Student: What is the target, and where is its site?

Tutor: It is an MmcQ/YjbR family DNA-binding protein from Alphaproteobacteria, possibly just one domain. The site spans loops, strands and parts of helices.

Student: The target sequence is: MPKLSVKQAEQRLIKFALTYPEAVLDHPWGHDAAKVKGKMFATFGGEANPKGEFSLTVKLPISAEMALTLPWVEQTDYGLGKAGWVTARLKSGDDFDLETMKGWIDQSYRAVAPKTLVKSLDPGTVR

The starting nanobody is: EVQLVESGGGLVQPGGSLRLSCTTSTSDSRILKMGWYRQAPGKQRELVASIDIYDRTYYADSMKGRFTISRDNARNTVFLEMNNLTTEDTAVYYCNAFVFDSEGNLYDYWGQGTQVTVSS

This is the structural model for those sequences.
Amino acid sequence: MPKLSVKQAEQRLIKFALTYPEAVLDHPWGHDAAKVKGKMFATFGGEANPKGEFSLTVKLPISAEMALTLPWVEQTDYGLGKAGWVTARLKSGDDFDLETMKGWIDQSYRAVAPKTLVKSLDPGTVR
Amino acid sequence: EVQLVESGGGLVQPGGSLRLSCTTSTSDSRILKMGWYRQAPGKQRELVASIDIYDRTYYADSMKGRFTISRDNARNTVFLEMNNLTTEDTAVYYCNAFVFDSEGNLYDYWGQGTQVTVSS
Repeated sequence: MPKLSVKQAEQRLIKFALTYPEAVLDHPWGHDAAKVKGKMFATFGGEANPKGEFSLTVKLPISAEMALTLPWVEQTDYGLGKAGWVTARLKSGDDFDLETMKGWIDQSYRAVAPKTLVKSLDPGTVR
Repeated sequence: EVQLVESGGGLVQPGGSLRLSCTTSTSDSRILKMGWYRQAPGKQRELVASIDIYDRTYYADSMKGRFTISRDNARNTVFLEMNNLTTEDTAVYYCNAFVFDSEGNLYDYWGQGTQVTVSS
């Protein structure tokens, strides 16, 4: 089996984000945005991506500095990097770690969602 | 919290023009981008045009050349000038604002919508 395409990886990460409590998908500005209680915790380029590209924007209060050492990660537009927001941009053929990106989505959800929803993840429930 | 008030909708003949306005009340949150969506009966809501805090604009392909988005100098009102309207432009038009709040979170606000009807 060939490695996942960037489009397949994006679709898997969207599906993963939507497994989180009260997560909903919205399509602001031509992107796919996973939201909880109206706040975005993972944004994907969706149909706005150039062909053969993948993007993911997440809030990483813990991992942002390390993530930014990667050549395909940058601070998010509008100066949002000060709040821990980063954007990963990958092209077809780039090597990426899907499990690391799932960990970023998890960190972002925990940073954005109400504390009660975050606590529902912790009492022994495997996701 | 951001509140959005749309105005300028109405009935117009094909080939006609309308100018929509959306005025925001500003709070401590920073508005990064504003724009317009529309929803026709039986269809999904679709992005029409947007403008961000750096004056970068976007237009859906079907609106290019016919619609112009702009904002006032105070950056609290955005305008959508719609020209050469057709019956396919009949929809409720919604203003949207993309906001960065004081807790470092991203979300958006929606207006109540304004009806545009293009009919001969």

Tutor: Numbering is sequential along each chain, not by an antibody scheme. However believable, these structures and binding effects are computed, not measured.

Student: What does D52N/D101N do to the nanobody?

Tutor: It is predicted to bind far worse, with no reliable placement. Asp52 in CDR2 originally hydrogen-bonds to and rests against target Tyr78, while Asp101 in CDR3 only grazes target Lys39. Both lose their charge, so neither can be singled out.

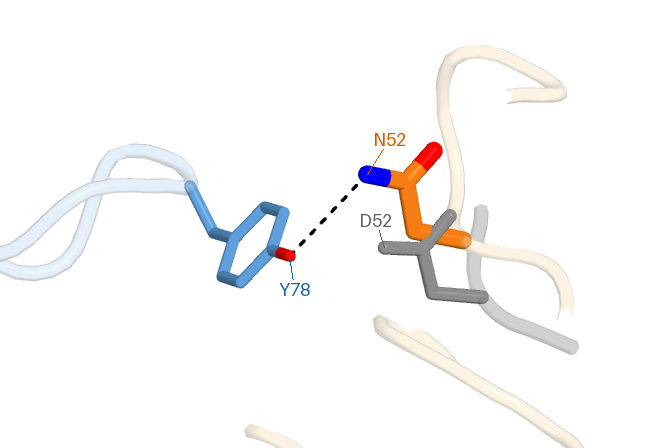
D52N beside target Tyr78, with the old side chain gray, the new one orange and target residues blue. Here and below, any dashes link polar atoms that lie close in one sampled model; the text follows the consensus of the predictions, so the two can differ.

Student: What about L32D/A97L?

Tutor: This design is predicted to bind worse. In CDR1, Asp32 gains hydrogen bonds to target Tyr78 but lacks leucine's contact with target Leu80. In CDR3, Leu97 loses alanine's faint touch on target Trp29. The binder shifts, breaking its Asp52 contacts with Tyr78 and its Arg56 salt bridge to target Asp77.

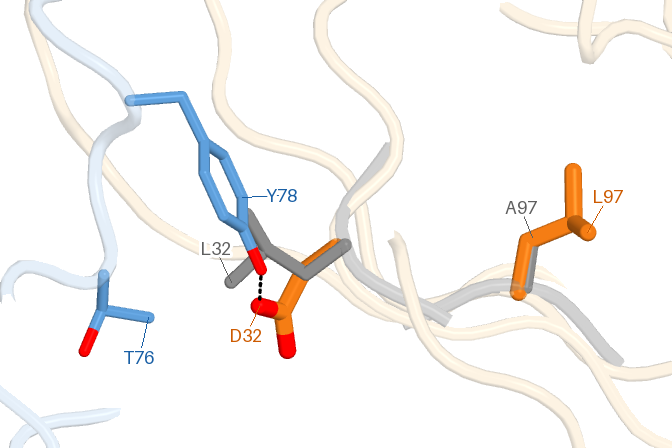
L32D/A97L, old and new binders overlaid, with target Thr76 and Tyr78.

Student: And D52I alone?

Tutor: It is predicted to bind far worse and finds no dependable position. Isoleucine cannot hydrogen-bond to target Tyr78. Asparagine could, but that design also suffers, so aspartate's charge may matter too.

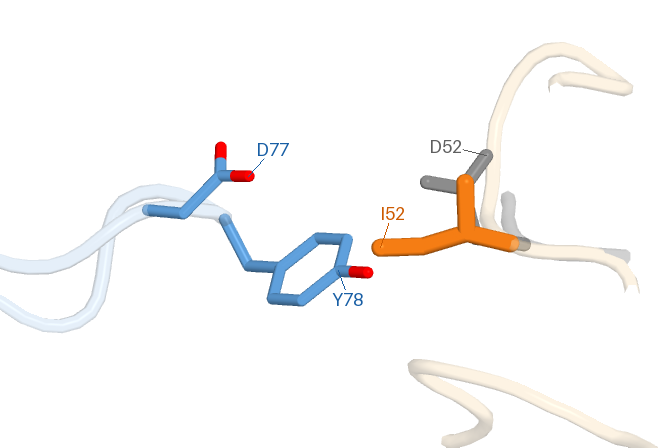
D52I laid onto the earlier pose, near target Asp77 and Tyr78.

Student: How does K33L/Y107Q fare?

Tutor: The pair is predicted to bind far worse, leaving the pose uncertain. In the incumbent, CDR1's Lys33 lies against target Trp29 and CDR3's Tyr107 against target Lys39. Either lysine–aromatic pairing could be important.

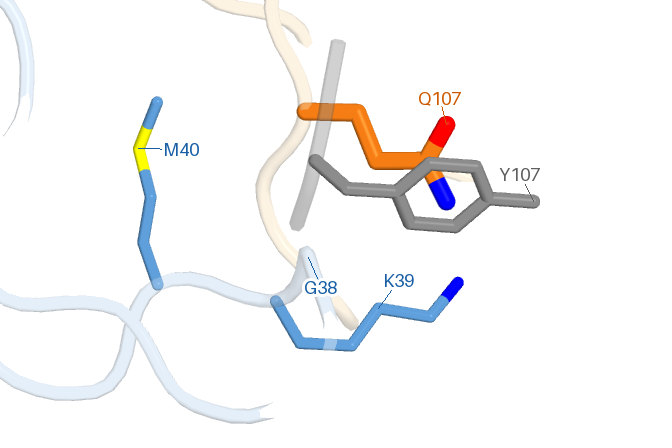
Y107Q with target Gly38, Lys39 and Met40.

Student: What happens with D108L?

Tutor: Predicted binding is about the same, so the incumbent stays. Asp108 in CDR3 forms a salt bridge with target Lys35 but sits near the like-charged target Asp26. Leucine instead nestles against the target's Asp26, Pro28 and Met40. Added packing and relieved repulsion plausibly offset the lost bridge.

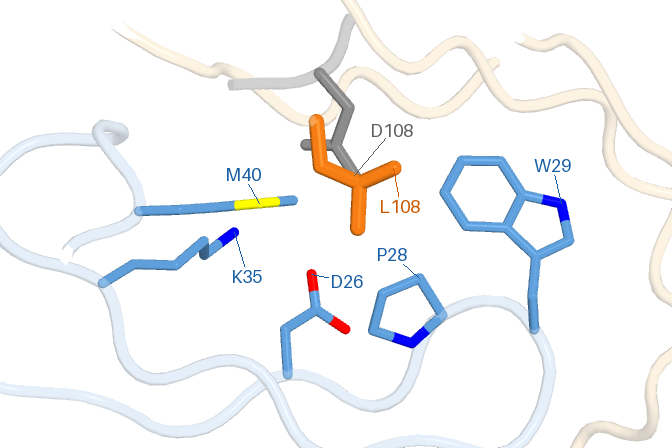
D108L among target Asp26, Pro28, Trp29, Lys35 and Met40.

Student: And M34L?

Tutor: It is predicted to bind better and becomes the incumbent. Met34 in CDR1 has no consistent target contact, and leucine merely brushes target Trp29. That explains little; the effect may lie within the nanobody's fold.

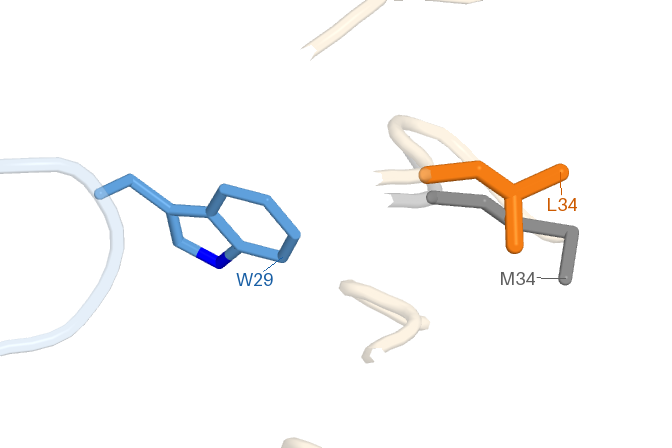
M34L with target Trp29.

Student: What does D108E do?

Tutor: It is predicted to bind far worse, with no trustworthy arrangement. Glutamate keeps the charge that pairs with target Lys35 but reaches farther. It might aggravate repulsion from target Asp26, which neutral leucine avoids, though no contacts confirm that.

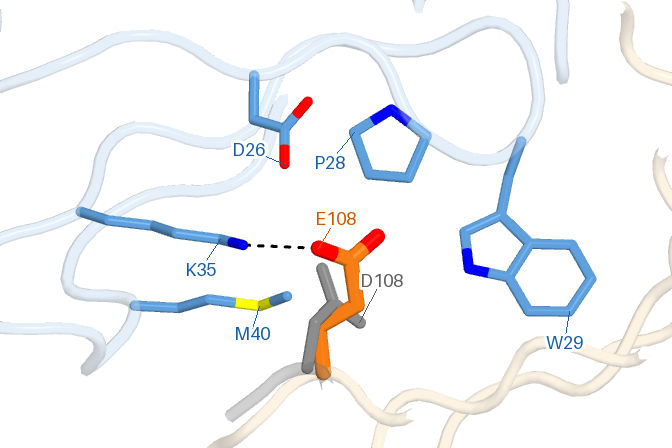
D108E among target Asp26, Pro28, Trp29, Lys35 and Met40.

Student: How about F100V/Y107E?

Tutor: Together they are predicted to bind better, and both carry forward. In CDR3, the smaller Val100 keeps contact with target Leu80 but gives up target Ala83. Glu107 lies along target Lys39 as tyrosine does and adds a salt bridge, while binder Asp101 gains another to that lysine. Charge pairing may help, but neither mutation is tested alone.

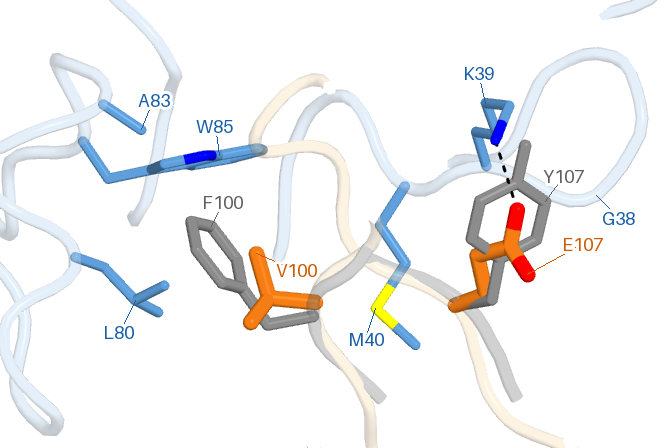
F100V/Y107E with target Lys39, Met40, Leu80, Ala83 and Trp85.

Student: What comes of Y58H/N105D?

Tutor: It is predicted to bind about as well, and the incumbent stands. CDR2 position 58 makes no lasting target contact either way. In CDR3, Asn105 touches target Lys39 and hydrogen-bonds to target Lys59, whereas aspartate forms salt bridges with both. Binder Glu107 loses its bridge, however, so the acids may compete for Lys39.

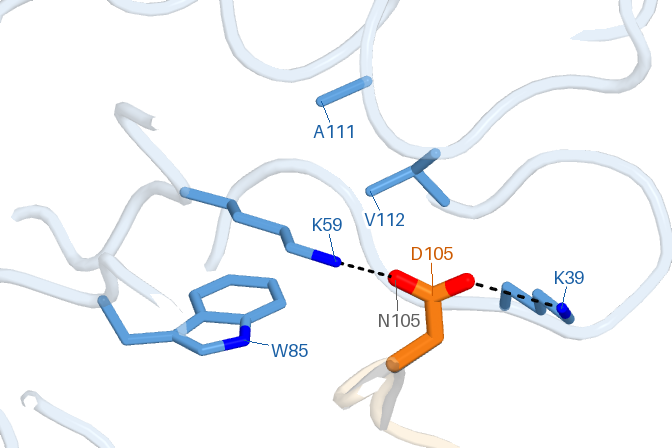
N105D with target Lys39, Lys59 and Trp85.

Student: And Y54D/N105G?

Tutor: That combination is predicted to bind worse. CDR2's Tyr54 rests against target Tyr78, whereas aspartate loses that contact and puts negative charge near target Asp77. Gly105 has no side chain to reach the two target lysines. Either change could be responsible.

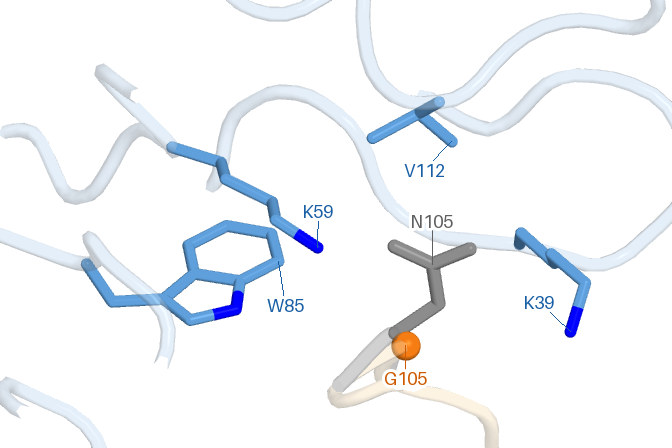
N105G with target Lys39, Lys59, Trp85 and Val112.

Student: What about R56Y/F98P?

Tutor: This one is predicted to bind far worse. Tyr56 in CDR2 forfeits arginine's salt bridge to target Asp77. CDR3's Phe98 spans the target's Trp29, Met40 and Tyr78, but proline reaches only Trp29 and may also distort the loop. Their shares of the loss are unclear.

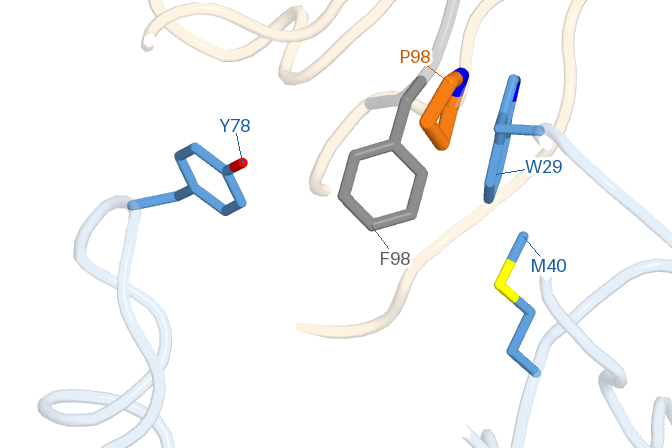
F98P with target Trp29, Met40 and Tyr78.

Student: How does Y54V do?

Tutor: It is predicted to bind worse. Valine, like aspartate, loses the contact with target Tyr78, and this time no charge or second mutation is involved. Binder position 54 probably benefits from a large ring.

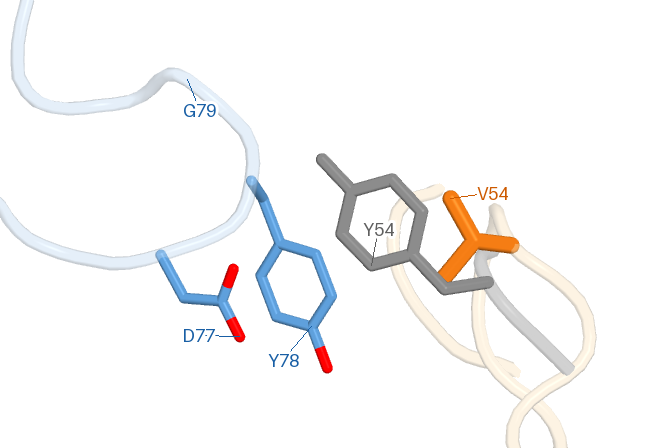
Y54V near target Asp77, Tyr78 and Gly79.

Student: And L106E?

Tutor: The design is predicted to bind far worse. Leu106 in CDR3 tucks against the target's Met40, Leu80 and Trp85, with a backbone hydrogen bond to Met40. Glutamate keeps none of this, and the nanobody sits differently. Burying a charge in that hydrophobic patch is probably too costly.

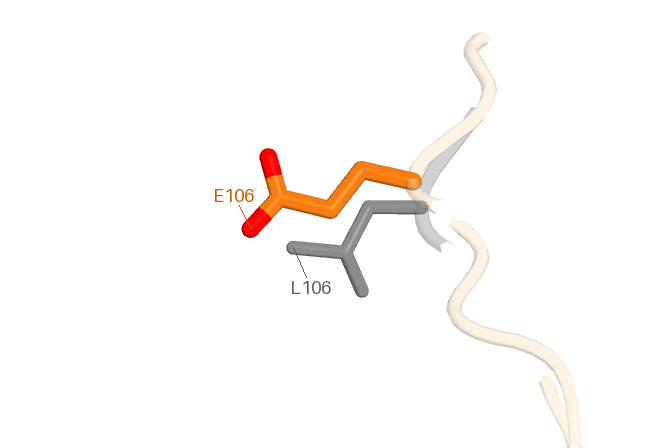
L106E, old and new binders overlaid, with no target residue near enough to draw.

Student: What does N96R/N105D give?

Tutor: It is predicted to bind better and takes over as the incumbent. CDR3's Asn96 only skims target Trp29. Arginine lies against the target's Pro28 and Trp29 and forms a salt bridge with its Asp26, despite its positive Lys35 nearby. Binder Asp108 gains a hydrogen bond to Trp29. Asp105 again bridges both target Lys39 and Lys59, while Glu107 loses its bridge. Since N105D brings no gain alongside Y58H, arginine seems the likelier contributor.

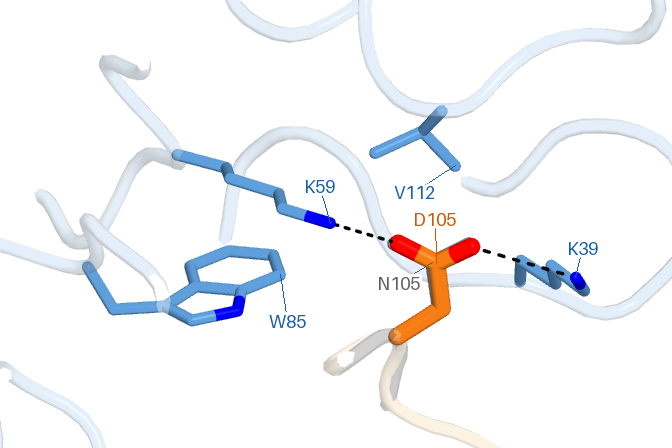
N105D with target Lys39, Lys59, Trp85 and Val112.

Student: And R96Q?

Tutor: It is predicted to bind worse, so arginine stays. Glutamine still touches target Trp29 but loses Pro28 and the Asp26 salt bridge, and binder Asp108 loses its hydrogen bond to Trp29. This supports a role for arginine's reach and charge.

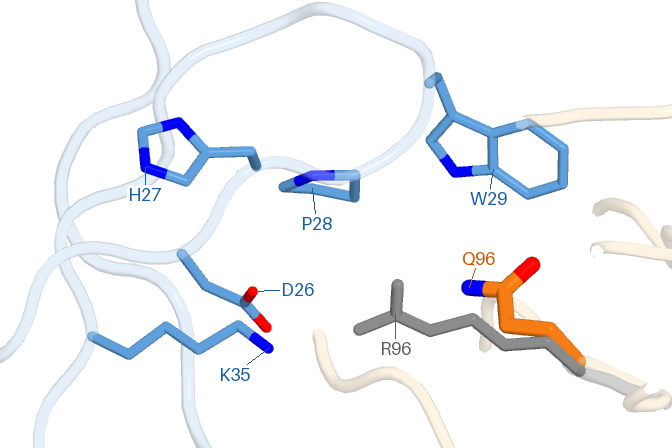
R96Q with target Asp26, His27, Pro28, Trp29 and Lys35.

Student: Which design comes out best overall?

Tutor: M34L/N96R/F100V/N105D/Y107E, which is predicted to bind far better than the start, with a confidently modelled interface. Its sequence is: EVQLVESGGGLVQPGGSLRLSCTTSTSDSRILKLGWYRQAPGKQRELVASIDIYDRTYYADSMKGRFTISRDNARNTVFLEMNNLTTEDTAVYYCRAFVVDSEGDLEDYWGQGTQVTVSS

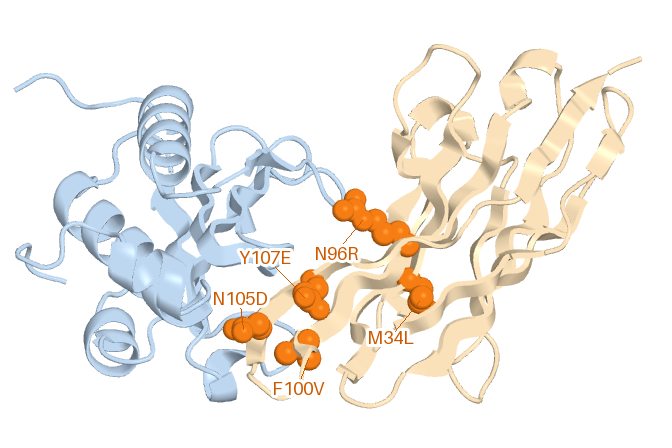
The final complex, target pale blue and binder pale orange, with side chains that differ from the start as orange spheres.

Student: So what does this target want from a binder?

Tutor: The predictions favor close packing around its two loop aromatics. Target Trp29 is surrounded by binder Lys33, Tyr37, Leu47, Arg96 and Phe98, while target Tyr78 meets binder Leu32, the hydrogen-bonding Asp52 and aromatic Tyr54. Binder position 106 needs a hydrophobic side chain for the target's Met40, Leu80 and Trp85, and leucine is preferred at 34 for unclear reasons.

Around these, the favored design matches charges: binder Arg96 and Arg56 face target Asp26 and Asp77, and CDR3 acids face target Lys35, Lys39 and Lys59, though extra acids near Lys39 may add little. The predictions argue against glutamate at binder positions 106 and 108, replacing Asp52, shrinking Tyr54, or swapping Arg96 for a shorter, neutral side chain.